# Side-chain swaps in a nanobody against a molybdopterin converting factor

The site on subunit 2 of the Cutibacterium molybdopterin converting factor posed a problem of mixed chemistry. Proline and aromatic rings lay among the charged side chains of two helices and beside an exposed strand edge, so a binder had to cover nonpolar surface while accommodating polar groups.

Target sequence: MQIHTEITSSPLNLTAIRQWVGDPAAGAVVTFEGVVRDHDHGVGVTGITYSAHPSATDTLARVVAHFAECEGIRAIAVEHRVGQLIVGDVALALAVAGEHRREAFTCAMEIIDAVKAEVPIWKQQFLLEGGYEWGGLP

Starting nanobody sequence: EVQLVESGGGLVQPGGSLRLSCTASGMTSGNNFMGWYRQAPGNQRELAATISSLGYTYYADSVKGRFTISRDKNTVYLQMNSLKPEDTAVYYCHLFVFLGGDTAEEYWGQGTQVTVSS

Modelled complex:
């Protein structure tokens, strides 16, 4: 199984990520984009800042590596963008190439959930709760 | 109400060892990272080591091989071996808690002084 992970400040390229997981034995490819959406707190032109803990790159790689044992999965690519994003920008891009659709969808959903729950990347937009003042981190 | 209680700092000679501990009380359930940042005079606070509730560890390059972080539930330990004068800093216990929705909350200890001097 081939695995690619990256955290970058550059715009994500889903076309390149989709091509990277290409495999003649894969009958299904699932892609996912986590897109910055509108929020009731009035995120303006500067949008949202995604920040990454210094451990985040290593943690992302380790979290996704747990899925190397998924049966019927050929390749996984996961990239997360950090820095300033506006509504409509892609913050998270994923592609999973599987032999059949069921395992590809199941694996994709589980990876997304694990990344969001276990990788220390977050957006900074809740200034009224808890009194965050640490720049670039929640 | 989350509170962090640190202990274990002090004065030690170069090559010596210290063990820091930090206990978090009042924690809600959920994934988190606990560890230490350190700040020497005139410098920015930097991450030294951290460990997640799932066992993921991270070490700054400056401490790899000399420091070991470990965890028992809500208590985290930092074993600091082969201490050097450049390890002299205030060490702050740090808790990072996932809140969902790509958001998180941080908590900081009061800091404990580690001084490495002959």
């Amino acid at each position: 199984m081939q695995i690619h992970t990256e955290i970058t400040s550059s715009p994500l390229n889903l076309t390149a990520i989709r091509q990277w997981v290409g495999d003649p034995a894969a009958g299904a490819v699932v892609t996912f984009e986590g897109v910055v959406r509108d929020h009731d707190h009035g995120v303006g032109v500067t949008g949202i800042t995604y920040s990454a803990h210094p451990s985040a790159t290593d943690t992302l790689a380790r979290v996704v590596a747990h899925f190397a044992e998924c049966e019927g999965i050929r390749a996984i690519a996961v990239e997360h963008r950090v820095g300033q994003l506006i509504v409509g920008d892609v913050a998270l891009a994923l592609a999973v190439a599987g032999e059949h659709r069921r395992e590809a969808f199941t694996c994709a959903m589980e990876i997304i959930d694990a990344v969001k729950a276990e990788v220390p990347i977050w957006k900074q937009q809740f200034l009224l709760e808890g009194g965050y003042e640490w720049g670039g981190l929640p | 109400e989350v509170q962090l209680v640190e202990s274990g700092g002090g004065l030690v000679q170069p090559g010596g060892s210290l063990r820091l501990s930090c206990t978090a009380s009042g924690m809600t359930s959920g994934n988190n990272f606990m560890g230490w940042y350190r700040q020497a005079p005139g410098n920015q606070r930097e991450l030294a080591a951290t460990i997640s509730s799932l066992g993921y560890t991270y070490y700054a390059d400056s401490v790899k091989g000399r420091f070991t972080i470990s965890r028992d539930k809500n208590t985290v330990y930092l074993q600091m071996n082969s201490l050097k004068p450049e390890d002299t800093a205030v060490y702050y216990c740090h808790l990072f808690v996932f809140l969902g929705g790509d958001t998180a909350e941080e908590y900081w200890g009061q800091g404990t002084q580690v001084t490495v001097s002959s």

Residues are numbered sequentially along each chain, without an antibody numbering scheme. All structures and binding changes came from a predictive model and were not measured. Each variant was compared with the parent sequence, meaning the best design up to that point.

## 1. F33W

The prediction for F33W was a large drop in binding. In CDR1, F33 had rested against target P120. The variant yielded no reliable pose, so no contacts could explain why the larger ring fared poorly in this parent sequence.

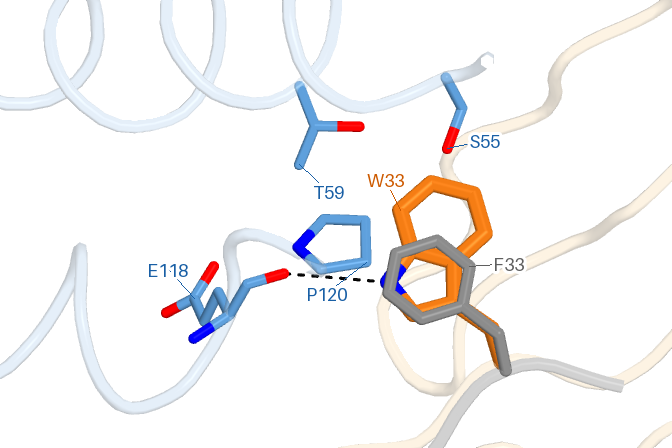
F33W near target S55, T59, E118 and P120, with the old side chain gray, the new one orange and target residues blue. Dashes in these pictures mark polar contacts in a single prediction; the discussion ignores those that don't recur across predictions.

## 2. T57N

Model output for T57N indicated severely impaired binding. This CDR2 residue had hydrogen-bonded to target R62 through its backbone, and the variant could not be placed with confidence. Asparagine has the same backbone groups, so the β-branched threonine may have mattered for local conformation.

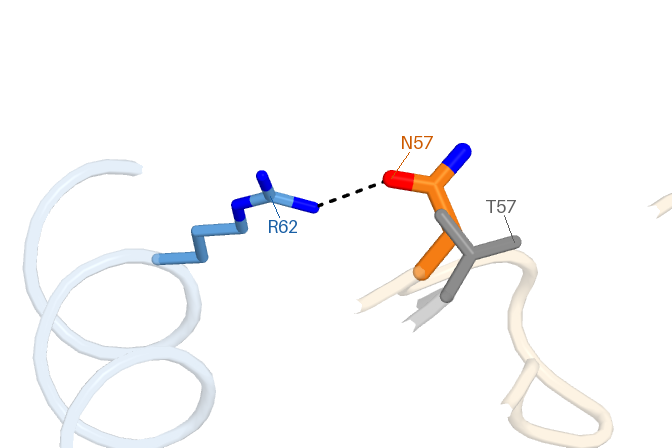
T57N beside target R62.

## 3. F98W

The model estimated that F98W greatly diminished binding. F98, in CDR3, had lain along target A117, E118, V119 and P120, where a helix runs into a loop. No dependable complex emerged with tryptophan, perhaps because the indole was too large for a surface that suited a phenyl ring.

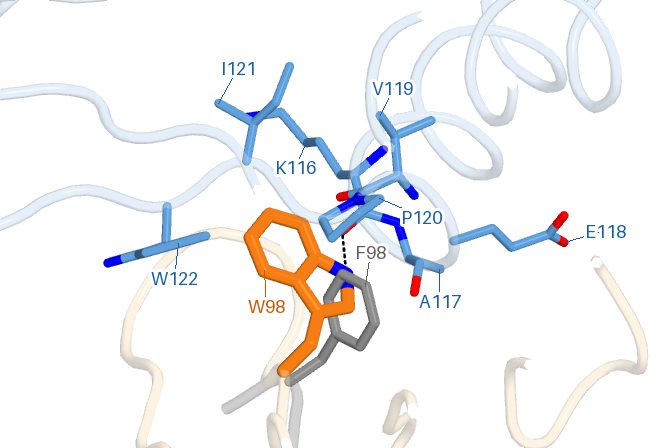
F98W beside the target stretch from K116 to W122.

## 4. F96M

Following F96M, predicted binding was sharply reduced. The CDR3 phenylalanine had packed against target P120 and W122, while the variant's placement was uncertain. Methionine is also hydrophobic, but its flexible chain probably substituted poorly for a flat face against two rings. The starting sequence remained the parent.

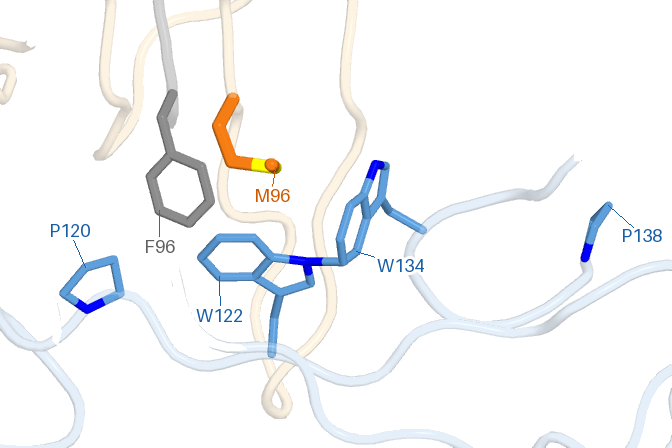
F96M with target P120, W122, W134 and P138.

## 5. H94W

As modeled, H94W appeared to enhance binding greatly. At the base of CDR3, histidine had only grazed target H53, whereas tryptophan packed against it. The broader ring plausibly filled spare room, outweighing the loss of a hydrogen bond between binder Y56 and target E118. The swap was carried forward.

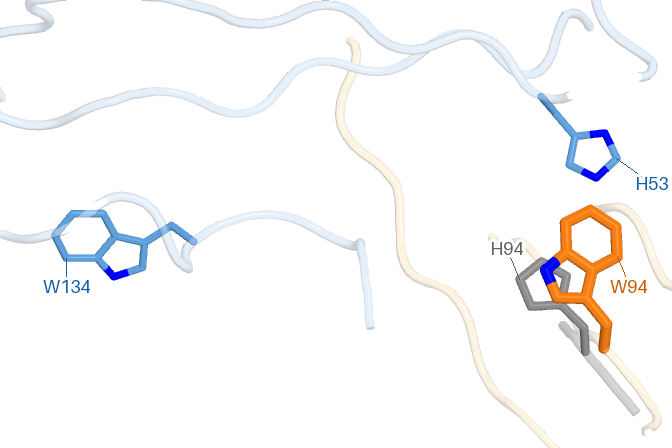
H94W near target H53 and W134.

## 6. L54G

Per the model, L54G probably lowered affinity by a wide margin. In CDR2, L54 had leaned on target E118. Glycine made no stable contact, and binder Y56 also lost its packing against target V63. Removing the side chain likely both uncovered E118 and loosened the loop.

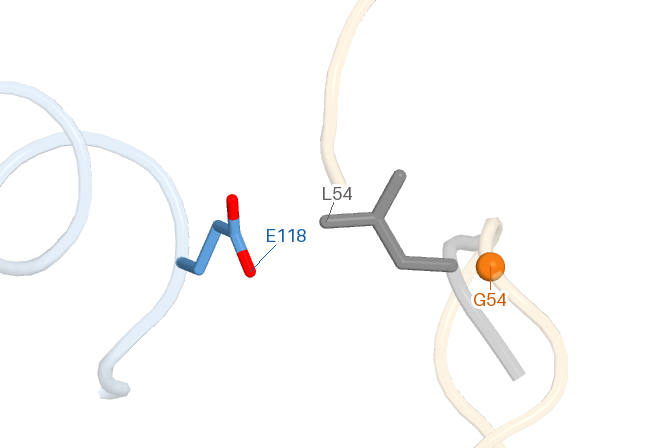
L54G beside target E118.

## 7. E106W

For E106W, the call was that predicted binding went up. The CDR3 glutamate had no persistent partner, but tryptophan reached target W122 and the C-terminal loop residues G135 and G136. Glycines leave the backbone accessible to a flat ring, which may explain the gain. The parent sequence became H94W/E106W.

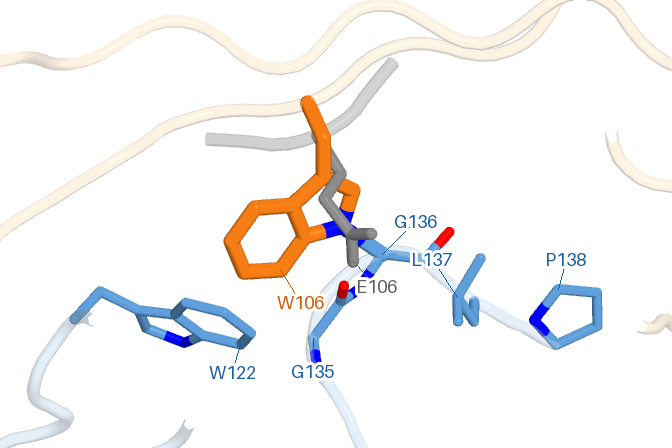
E106W with target W122 and the loop from G135 to P138.

## 8. L54R

Model output for L54R showed essentially unaltered binding. Arginine preserved leucine's packing on target E118 and added a salt bridge to it. The cost of desolvating both charges may have offset that attraction. Together with the glycine result, this suggested that side-chain coverage mattered more here than charge. Leucine was retained.

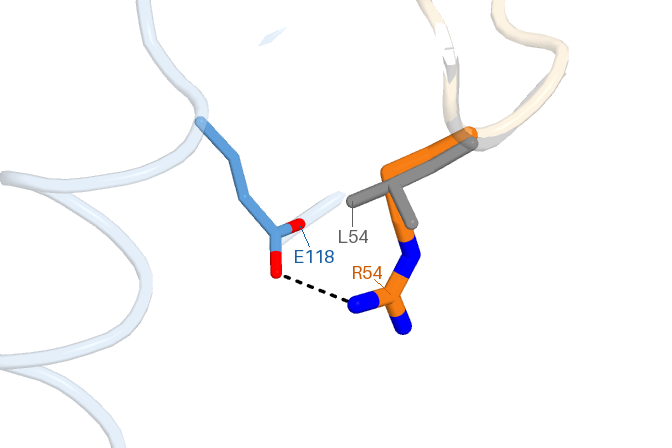
L54R beside target E118.

## 9. D102G

The model estimated that D102G diminished binding. In CDR3, D102 had formed a salt bridge with target K116, hydrogen-bonded to Y50 and packed against Y50 and K123. Glycine kept only the existing backbone-to-backbone hydrogen bond with K123. The carboxylate therefore seemed to add something that strand-edge pairing alone could not supply.

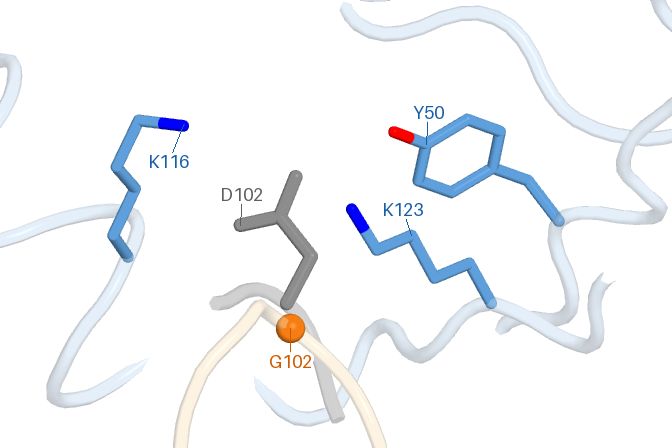
D102G with target Y50, K116 and K123.

## 10. F33R

After F33R, computed binding was strongly reduced. Arginine still touched target P120, as phenylalanine had, but the nanobody shifted. Binder Y56 lost both its hydrogen bond and its packing with target H66, and binder W108 left target P138. A flexible, charged side chain may have been unable to seat the nanobody as a ring did.

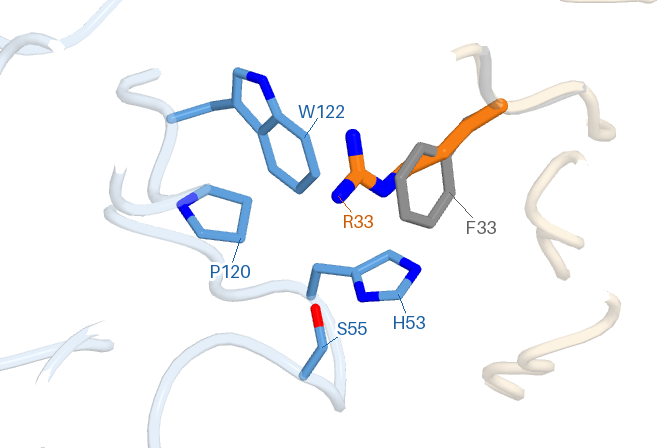
F33R with target H53, S55, P120 and W122, the old binder superimposed on the new pose.

## 11. G101K

In the model, G101K appeared to impair binding severely. The CDR3 glycine had brushed target K123, and lysine made only marginal contact with K123 and H41. These contacts did not explain the loss. Glycine may have allowed a backbone turn needed beside binder D102, or the added charge may have been repelled by K123.

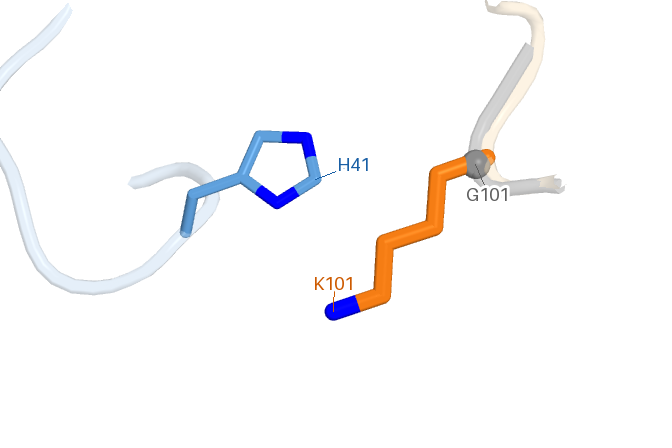
G101K near target H41.

## 12. Y58W

According to the model, Y58W probably lowered affinity substantially. In the parent sequence, this CDR2 tyrosine covered target P54, S55 and D58 at the start of a helix. The variant gave no trustworthy pose, leaving a poor fit of the wider indole as one possible cause.

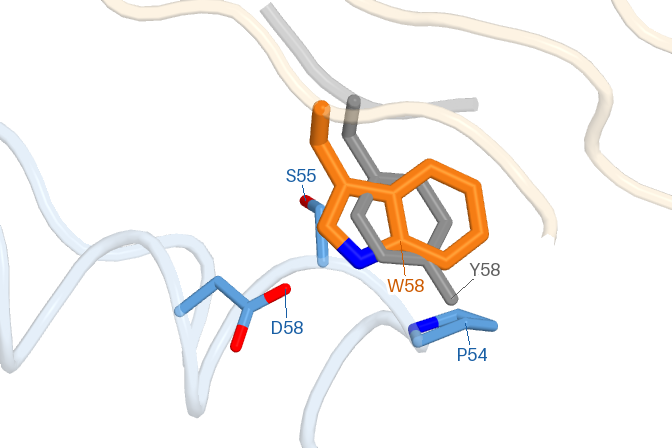
Y58W with target P54, S55 and D58.

## 13. Y56P

The prediction for Y56P was that binding fell steeply. From CDR2, Y56 had packed along target R62, V63 and H66 and hydrogen-bonded to H66. The proline variant had no well-defined binding mode. Proline removes the aromatic ring and hydroxyl and also constrains the backbone, and any of these changes could have contributed.

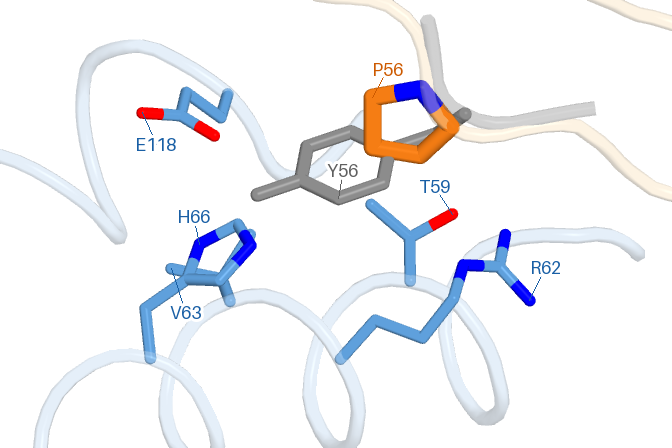
Y56P with target T59, R62, V63, H66 and E118.

## 14. W94T

Model output for W94T pointed to heavily impaired binding. Threonine lost the packing that tryptophan had made on target H53. Binder W106 picked up a contact with H53, evidently without compensating. Like the earlier histidine comparison, this suggested that position 94 needed a large ring to reach the target.

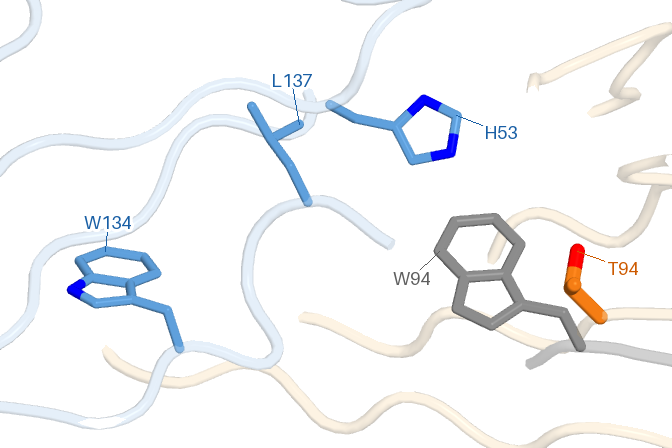
W94T near target H53, W134 and L137.

## 15. F33W

The model estimated that F33W, now made on the H94W/E106W parent sequence, boosted binding. Tryptophan kept phenylalanine's contact with target P120, added packing on T59 and hydrogen-bonded to the E118 backbone, presumably through its indole NH. Binder W106 also gained contact with target W134. The swap was kept.

The same swap had been strongly disfavored in the starting sequence. W94 and W106 may have steadied a pose that could accommodate the larger ring, although their separate roles in this reversal were not tested.

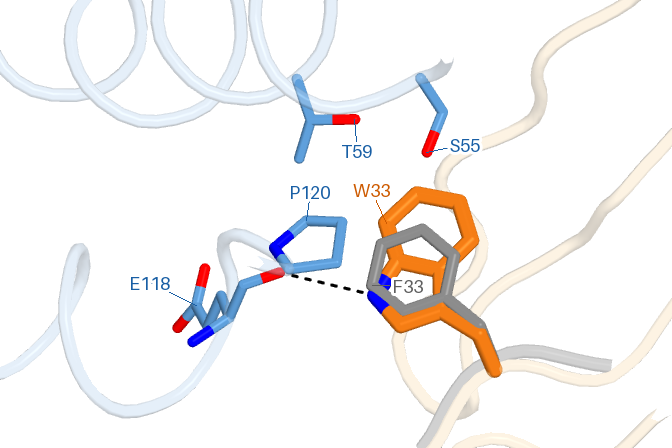
F33W with target S55, T59, E118 and P120.

## The resulting design

The best design was F33W/H94W/E106W. It had a confidently modeled interface and was predicted to bind far better than the starting nanobody.

Final sequence: EVQLVESGGGLVQPGGSLRLSCTASGMTSGNNWMGWYRQAPGNQRELAATISSLGYTYYADSVKGRFTISRDKNTVYLQMNSLKPEDTAVYYCWLFVFLGGDTAEWYWGQGTQVTVSS

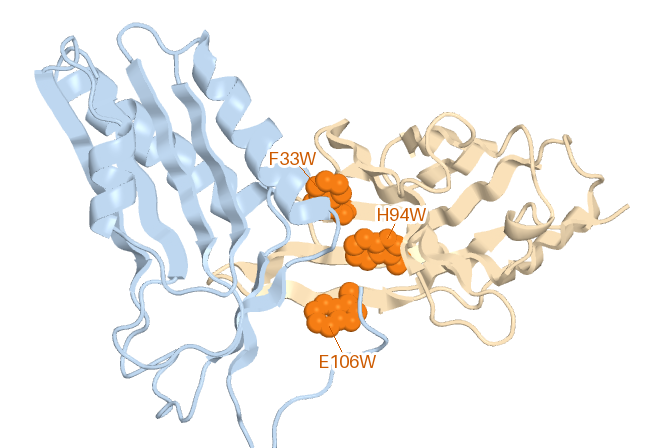
The whole final complex, with the target pale blue, the binder pale orange and the side chains that differ from the start as orange spheres.

## What the target wants from a binder

The predictions favored aromatic coverage of the target's rings. Tryptophan was preferred at binder position 94 against target H53, and at position 106 against W122 and the C-terminal loop. With both present, tryptophan was also preferred at position 33, over target P120. Phenylalanine suited positions 96 and 98 around the same proline, while tyrosines at 56 and 58 covered the helix running from target S55 to H66.

Among the other binder positions, the model favored aspartate at 102 facing target K116 and Y50, threonine at 57 and glycine at 101. Position 54 called for a side chain able to cover target E118, with leucine and arginine performing about equally.

The predictions argued against removing the rings at 56, 94 or 96, enlarging those at 58 or 98, placing glycine at 54 or 102, and introducing arginine at 33 or lysine at 101. These preferences came from particular parent sequences, and position 33 showed that a disfavored swap could become favorable once other parts of the interface had changed.